The target was a DUF2914 domain-containing protein from a hydrothermal vent metagenome, and the sequence used may represent a single domain of it. Its binding site consisted mainly of β-strands, with aromatic, aliphatic and charged side chains. The starting design, an 84-residue minibinder, paired three strands of its own with the target's and laid two helices alongside.

Target sequence: MTEADDSLGKIYFFTNIRDLTGDTIIHRWIYKGKVKAEISFNIKGKRWRVWSSKNLWHTWTGQWKVEVVNQQNELLLTKIFEFRTVPLKKGTGKKNG

Starting binder sequence: QAFQEEITPEADKKFEKFVKKILKEQEEVIKDYPEEIRKEFLKFKKKVLRYLKEAKKERRKKGKFIPAVLFLRGSKRYYVRFLQ

Backbone model:
Amino acid sequence: MTEADDSLGKIYFFTNIRDLTGDTIIHRWIYKGKVKAEISFNIKGKRWRVWSSKNLWHTWTGQWKVEVVNQQNELLLTKIFEFRTVPLKKGTGKKNG
Amino acid sequence: QAFQEEITPEADKKFEKFVKKILKEQEEVIKDYPEEIRKEFLKFKKKVLRYLKEAKKERRKKGKFIPAVLFLRGSKRYYVRFLQ
């Protein structure tokens, strides 16, 4: 079997948090303007790594945003990515395209 | 899913190994992909490696800062394209 059996794409978002001990940091996953997940982390050290992941379905292709906010809802960072399916050359009917 | 940890030298070694392993997995997955998709992965890989390099030099980066990286794990059906 040459195709992936995984119908989900797993996306990881890692943030290294420096010198924010005591803050709450939130990863907010947004799909087409809708918040799909919020994950909160209490920062307990001067050099702290946090990550969240999300399994995406083929129906969730398109633009995603992951925001990093603090407890005061201050936006600290935004990453924007596009989640896309891979067109399979073998299955497209265009072998010399 | 979620995870958090204190960044120590040992944690950084494990994190770097984990990220590099994922990059290698993606390289194997994308070898048969259209060139456009492979080029997007190369841009992504370059950014991730730069992030690892800078995170390794954390003592030179002071003040409140949140470096970030995002990546897709081992998928034959999907890819990501960074827009920002």

All structures and effects described here were computed, and none was measured experimentally. Each variant was compared with its parent, the best design up to that point, and its edits were carried forward only if it improved on that parent.

The first variant carried P34D, in a binder loop where proline had no stable contact with the target. The prediction was essentially unchanged. Aspartate found no lasting partner either, which suggested that the position mattered little to the interface.

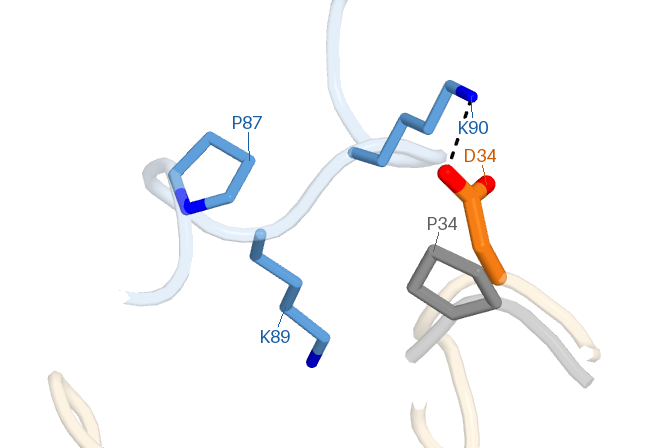
P34D near target P87, K89 and K90, with the old side chain in gray, the new one in orange and target residues in blue. These views use one predicted model apiece and draw its polar contacts as dashes; the discussion ignores those that don't recur across predictions.

A11D was combined with F71T. A11, in the first helix, only grazed target R49, while F71, in the second strand, lay against target Y12 and F14. The result was a predicted loss. D11 remained marginal, and T71 kept the backbone pairing with Y12 but gave up the side-chain packing. Threonine was probably too small to cover these aromatic rings, although the edits were not separated.

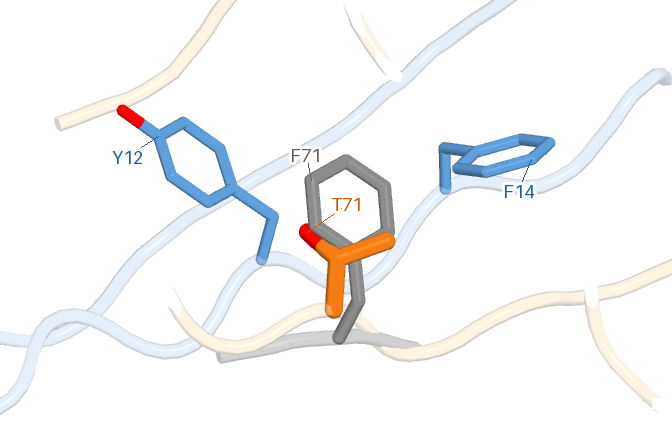
F71T with target Y12 and F14.

Another variant joined E5W, P34D and L70W. E5, in the first strand, formed a salt bridge with target R49, P34 lay free, and L70, in the second strand, touched target I11, F13 and F81. Together the edits produced a predicted loss. W5 traded the salt bridge for packing against F14, R49 and W51, while W70 reached K79 but left I11. Since P34D had been neutral alone, the lost charge pair or the bulk of the tryptophans was the likelier cause.

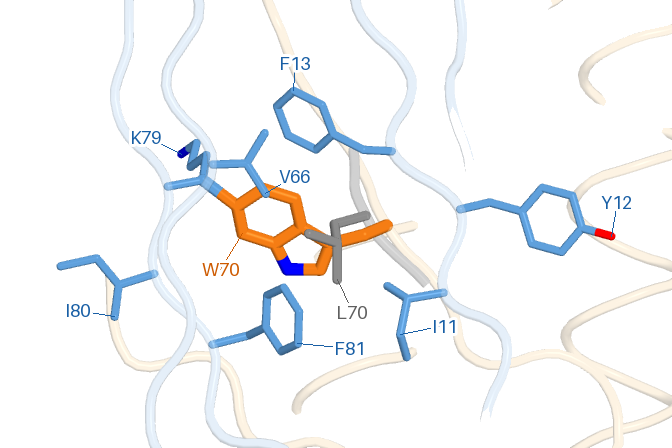
L70W among target I11, F13, K79 and F81.

K62H, A68V and R73Q were introduced together. Loop residue K62 brushed target R18 and D19; in the second strand, A68 touched target F13, and R73 paired with K10 and lay against Y12. No appreciable change was predicted. H62 had no stable partner, V68 bonded to the F14 backbone, and Q73 only skimmed G9. The new backbone bond may have offset the lost pairing.

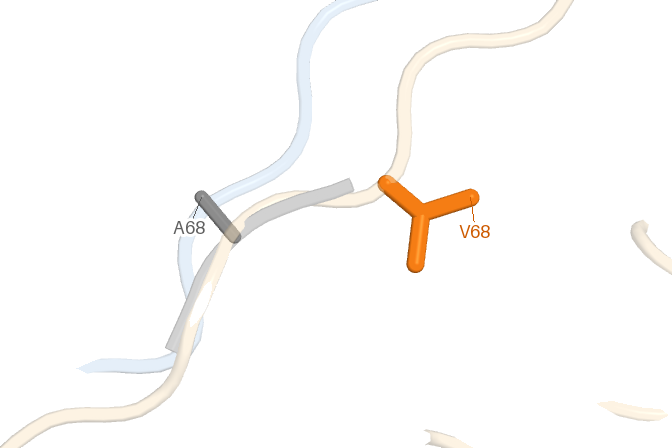
A68V, with the old binder laid onto the new pose and no target residue close enough to be drawn.

I37Y altered a residue of the second helix that rested against target V86. The variant was predicted to be level with the parent. Tyrosine extended the contact to P87, but binder Y78 lost its hydrogen bonds to the target, so the added surface may have been cancelled out.

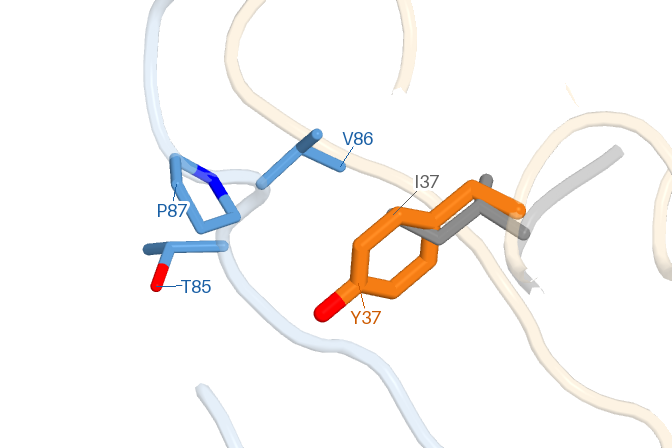
I37Y beside target T85, V86 and P87.

E6Q was paired with L72I. E6, in the first strand, lay against target W48, and L72, in the second, covered target G9, K10 and I11. Neither gain nor loss was predicted. Q6 retained W48 and I72 retained G9 and I11, as might be expected of replacements so similar in size.

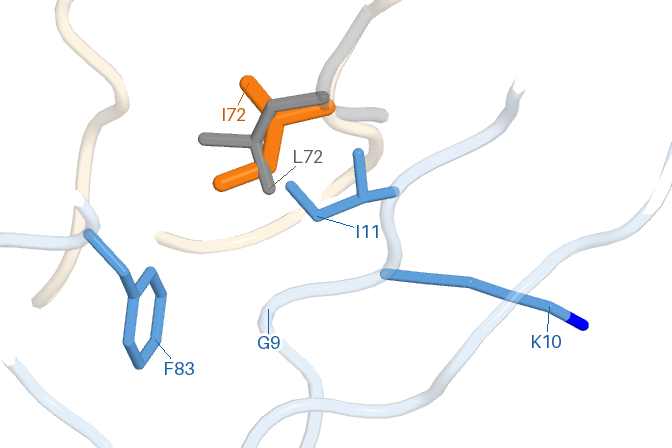
L72I with target G9, K10, I11 and F83.

R81Y and L83I changed the binder's C-terminal end. R81 formed a salt bridge with target E82 but lay near the like-charged R84, and L83 touched target Q63, I80 and F81. The predicted effect was negligible. Y81 leaned against R84, I83 kept only I80, and both preserved their backbone pairing. Removing an attraction and a repulsion together may have left the balance intact.

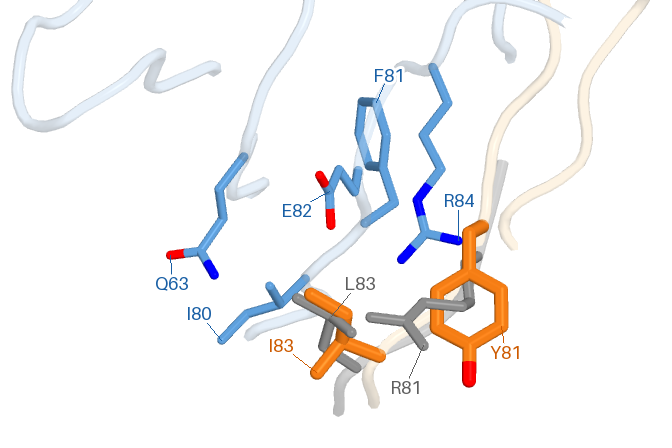
L83I and R81Y with target Q63, I80, F81, E82 and R84.

F3L was tested with Y78R. F3, in the first strand, lay against target W51. Y78, in the third, touched target S7, L8, G9, H58, F83 and T85 and hydrogen-bonded to the backbone of S7 and H58. This variant also matched the parent in prediction. L3 still met W51, whereas R78 kept only H58 and F83, suggesting that the tyrosine's wider network was dispensable.

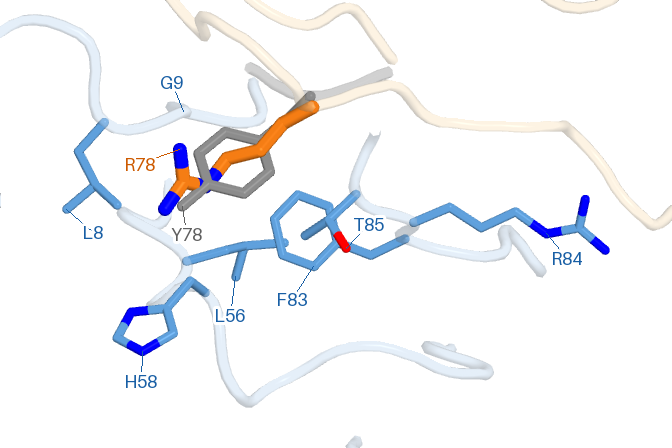
Y78R with target L8, H58, F83 and T85.

K61R accompanied F82Q. The loop backbone at K61 was hydrogen-bonded to target R18, and F82, in the third strand, rested against target F81. The prediction hardly moved. R61 kept the bond, which did not involve its side chain. Q82 made only glancing contacts and binder R81 lost its salt bridge, and the contacts did not explain why this was tolerated.

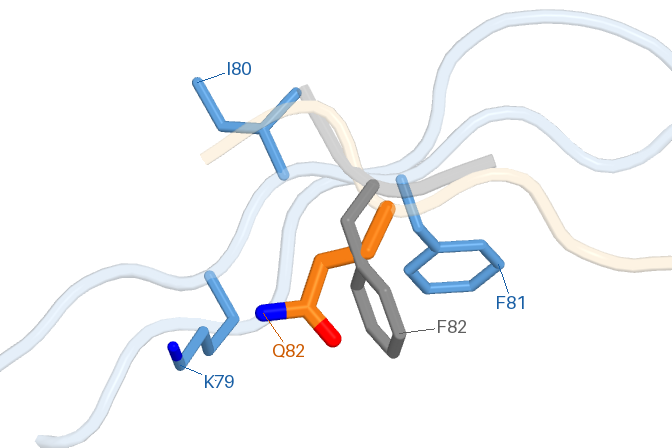
F82Q near target K79, I80 and F81.

Y51F removed a hydroxyl group from the second helix, where tyrosine had hydrogen-bonded to target N16. This single edit gave a predicted gain, and the variant became the parent. F51 now packed against N16, binder I66 and A68 reached target L77, and the backbone of binder K61 bonded to target R47. A buried hydroxyl must repay the cost of shedding water, and the plain ring may have let the helix and neighbouring strand settle more closely.

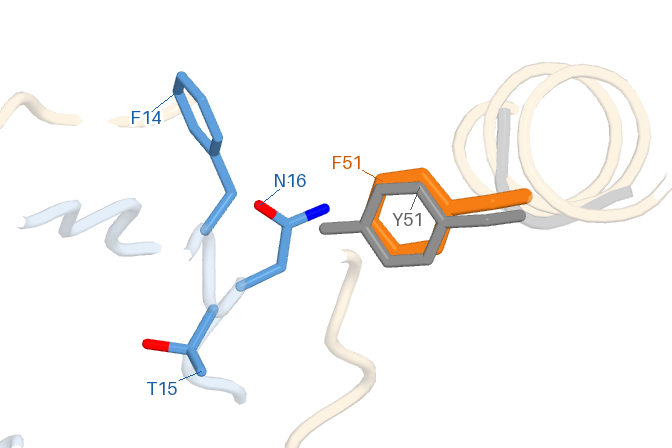
Y51F with target F14, T15 and N16.

On this parent, I7F was combined with F15N. Loop residue I7 sat among target N16, R47, W48 and R49, and F15, in the first helix, touched target F14 and R49. A predicted loss followed. F7 kept the same partners, but N15 no longer reached F14. A small polar side chain was probably a poor cover for that ring, though crowding by F7 could not be excluded.

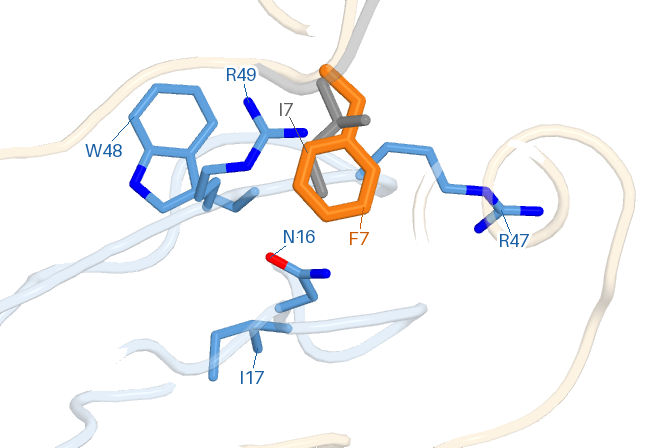
I7F among target N16, R47, W48 and R49.

F3L returned alongside A68Y and K76W. F3 lay against target W51, A68 against F13 and L77, and loop residue K76 only grazed target D6 and V86. The combination brought a predicted loss. L3 kept W51, W76 remained peripheral, and Y68 added packing and a hydrogen bond with target K79. However, binder residues 61, 63 and 65 lost backbone bonds to target R47, D19 and R18, respectively. As F3L had been tolerated in another combination, a plausible but unisolated cause was that the large tyrosine displaced the adjoining strand and loop.

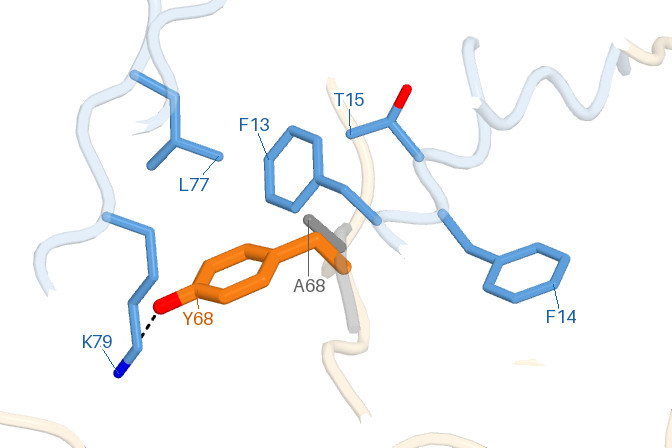
A68Y with target F13, T15, L77 and K79.

L72Y was paired with R77G. In this parent L72 touched target G9 and I11, while loop residue R77 lay against target S7 and paired with the V86 backbone. The outcome was a predicted gain, and both edits were carried forward. Y72 extended to K10 and L56 and hydrogen-bonded to the L8 backbone, and G77 kept the pairing with V86. Tyrosine may have filled space that leucine and isoleucine could not reach, or glycine may have eased the turn into the third strand.

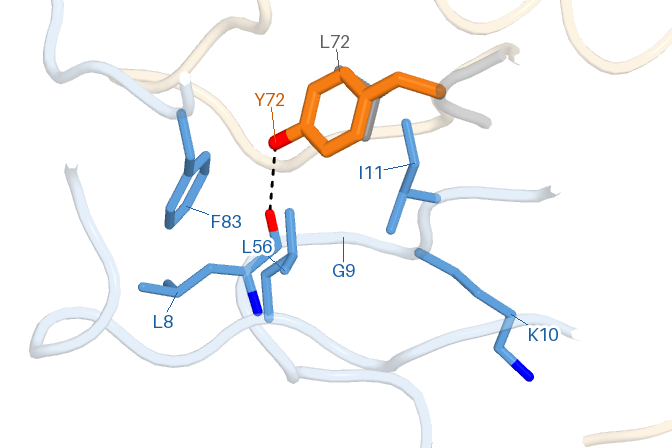
L72Y with target L8, G9, K10, I11 and L56.

P67A, Y78K and Q84N were then made together. P67, in the second strand, paired with and packed against target N16, Y78 touched target L8, F83 and T85, and the terminal Q84 paired with target I80. This set yielded a predicted gain and became the parent. A67 kept the backbone pairing, K78 hydrogen-bonded to T85 and the H58 backbone, and N84 bonded to the backbone of T78 and I80 while touching K79. The new polar contacts may have helped, as may the removal of a proline from a strand, but no edit could be credited individually.

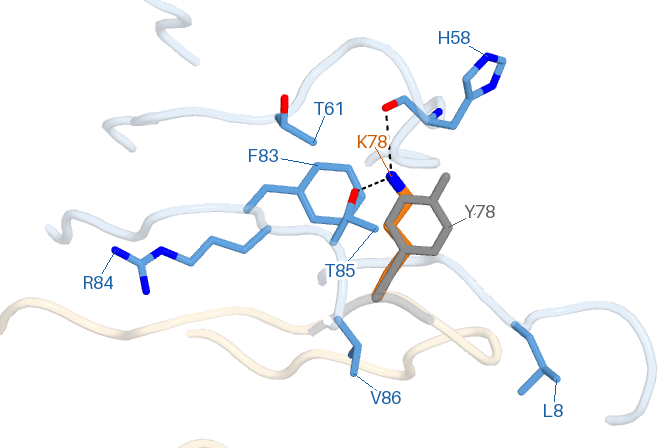
Y78K with target H58, F83 and T85.

K62D reversed the charge of a loop residue whose backbone now bonded to target R18. The variant was predicted to be on a par with the parent. D62 kept that bond and formed salt bridges with target K46 and R47, but also approached the like-charged D19. That repulsion, or the weakness of exposed charge pairs, may have left no net benefit.

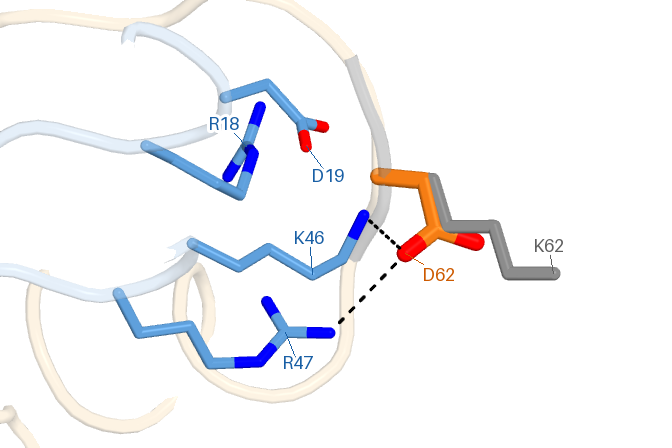
K62D with target R18, D19, K46 and R47.

E6K reversed the charge of the first-strand residue lying against target W48. There was no real predicted difference. Lysine kept the contact, as glutamine had, suggesting that the aliphatic stem of the side chain mattered more than its charge.

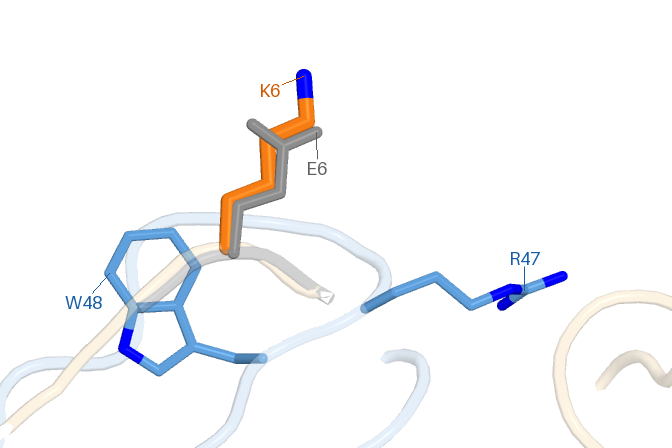
E6K beside target R47 and W48.

E58R changed a residue of the second helix that held target R18 through a salt bridge and a backbone hydrogen bond. The prediction stayed about the same. R58 kept the backbone bond but placed like charges together, and binder K61 and K62 lost bonds to target R47 and R18, respectively. The contacts did not explain the absence of a penalty.

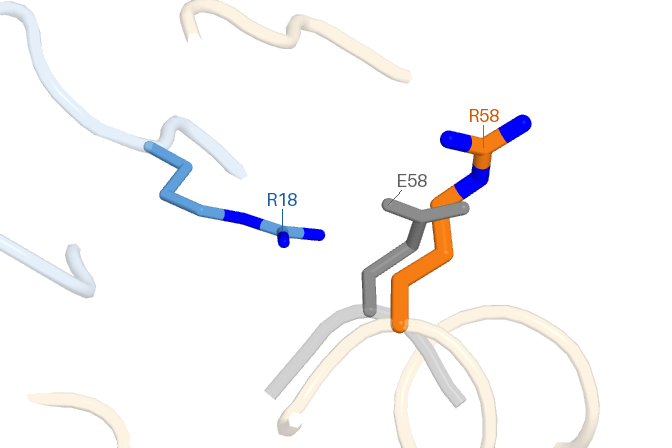
E58R with target R18.

The best design overall carried Y51F, L72Y, R77G, P67A, Y78K and Q84N. It represented a large predicted gain over the start, and its interface was modelled with confidence.

Final binder sequence: QAFQEEITPEADKKFEKFVKKILKEQEEVIKDYPEEIRKEFLKFKKKVLRFLKEAKKERRKKGKFIAAVLFYRGSKGKYVRFLN

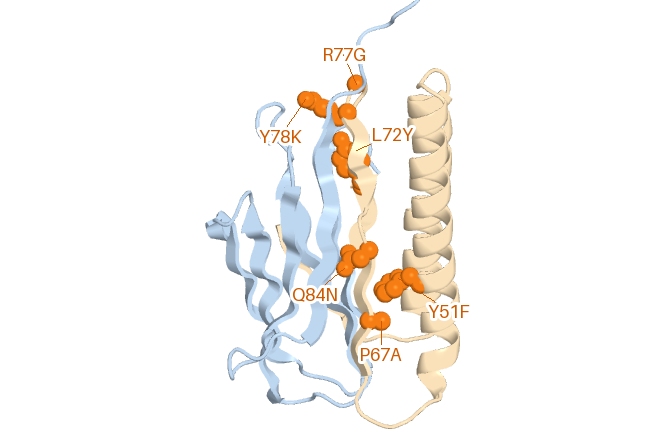
The whole final complex, with the target in pale blue, the binder in pale orange and the side chains that differ from the start as orange spheres.

The predictions favored a binder built on backbone pairing, with its first strand along target R47 to S53, its second along G9 to R18, and its third and the flanking loops along I80 to V86. Around target Y12 and F14, they favored large hydrophobic side chains at binder positions 15 and 71, with phenylalanine preferred to tyrosine at 51, beside target N16. The best design also kept a small residue at 68, leucine at 70, isoleucine at 7 and glutamate at 5, opposite target R49. Tyrosine at 72 with glycine at 77 was favored as a pair, and alanine at 67, lysine at 78 and asparagine at 84 as a set.

Although the unfavorable edits were tested only in combination, the predictions argued against small polar residues at 15 and 71, and against bulky aromatics at 5, 68 and 70, with less clear evidence against them at 7 and 76. Changing the charge at 6, 34, 58 or 62 offered no predicted benefit, even where it created new salt bridges.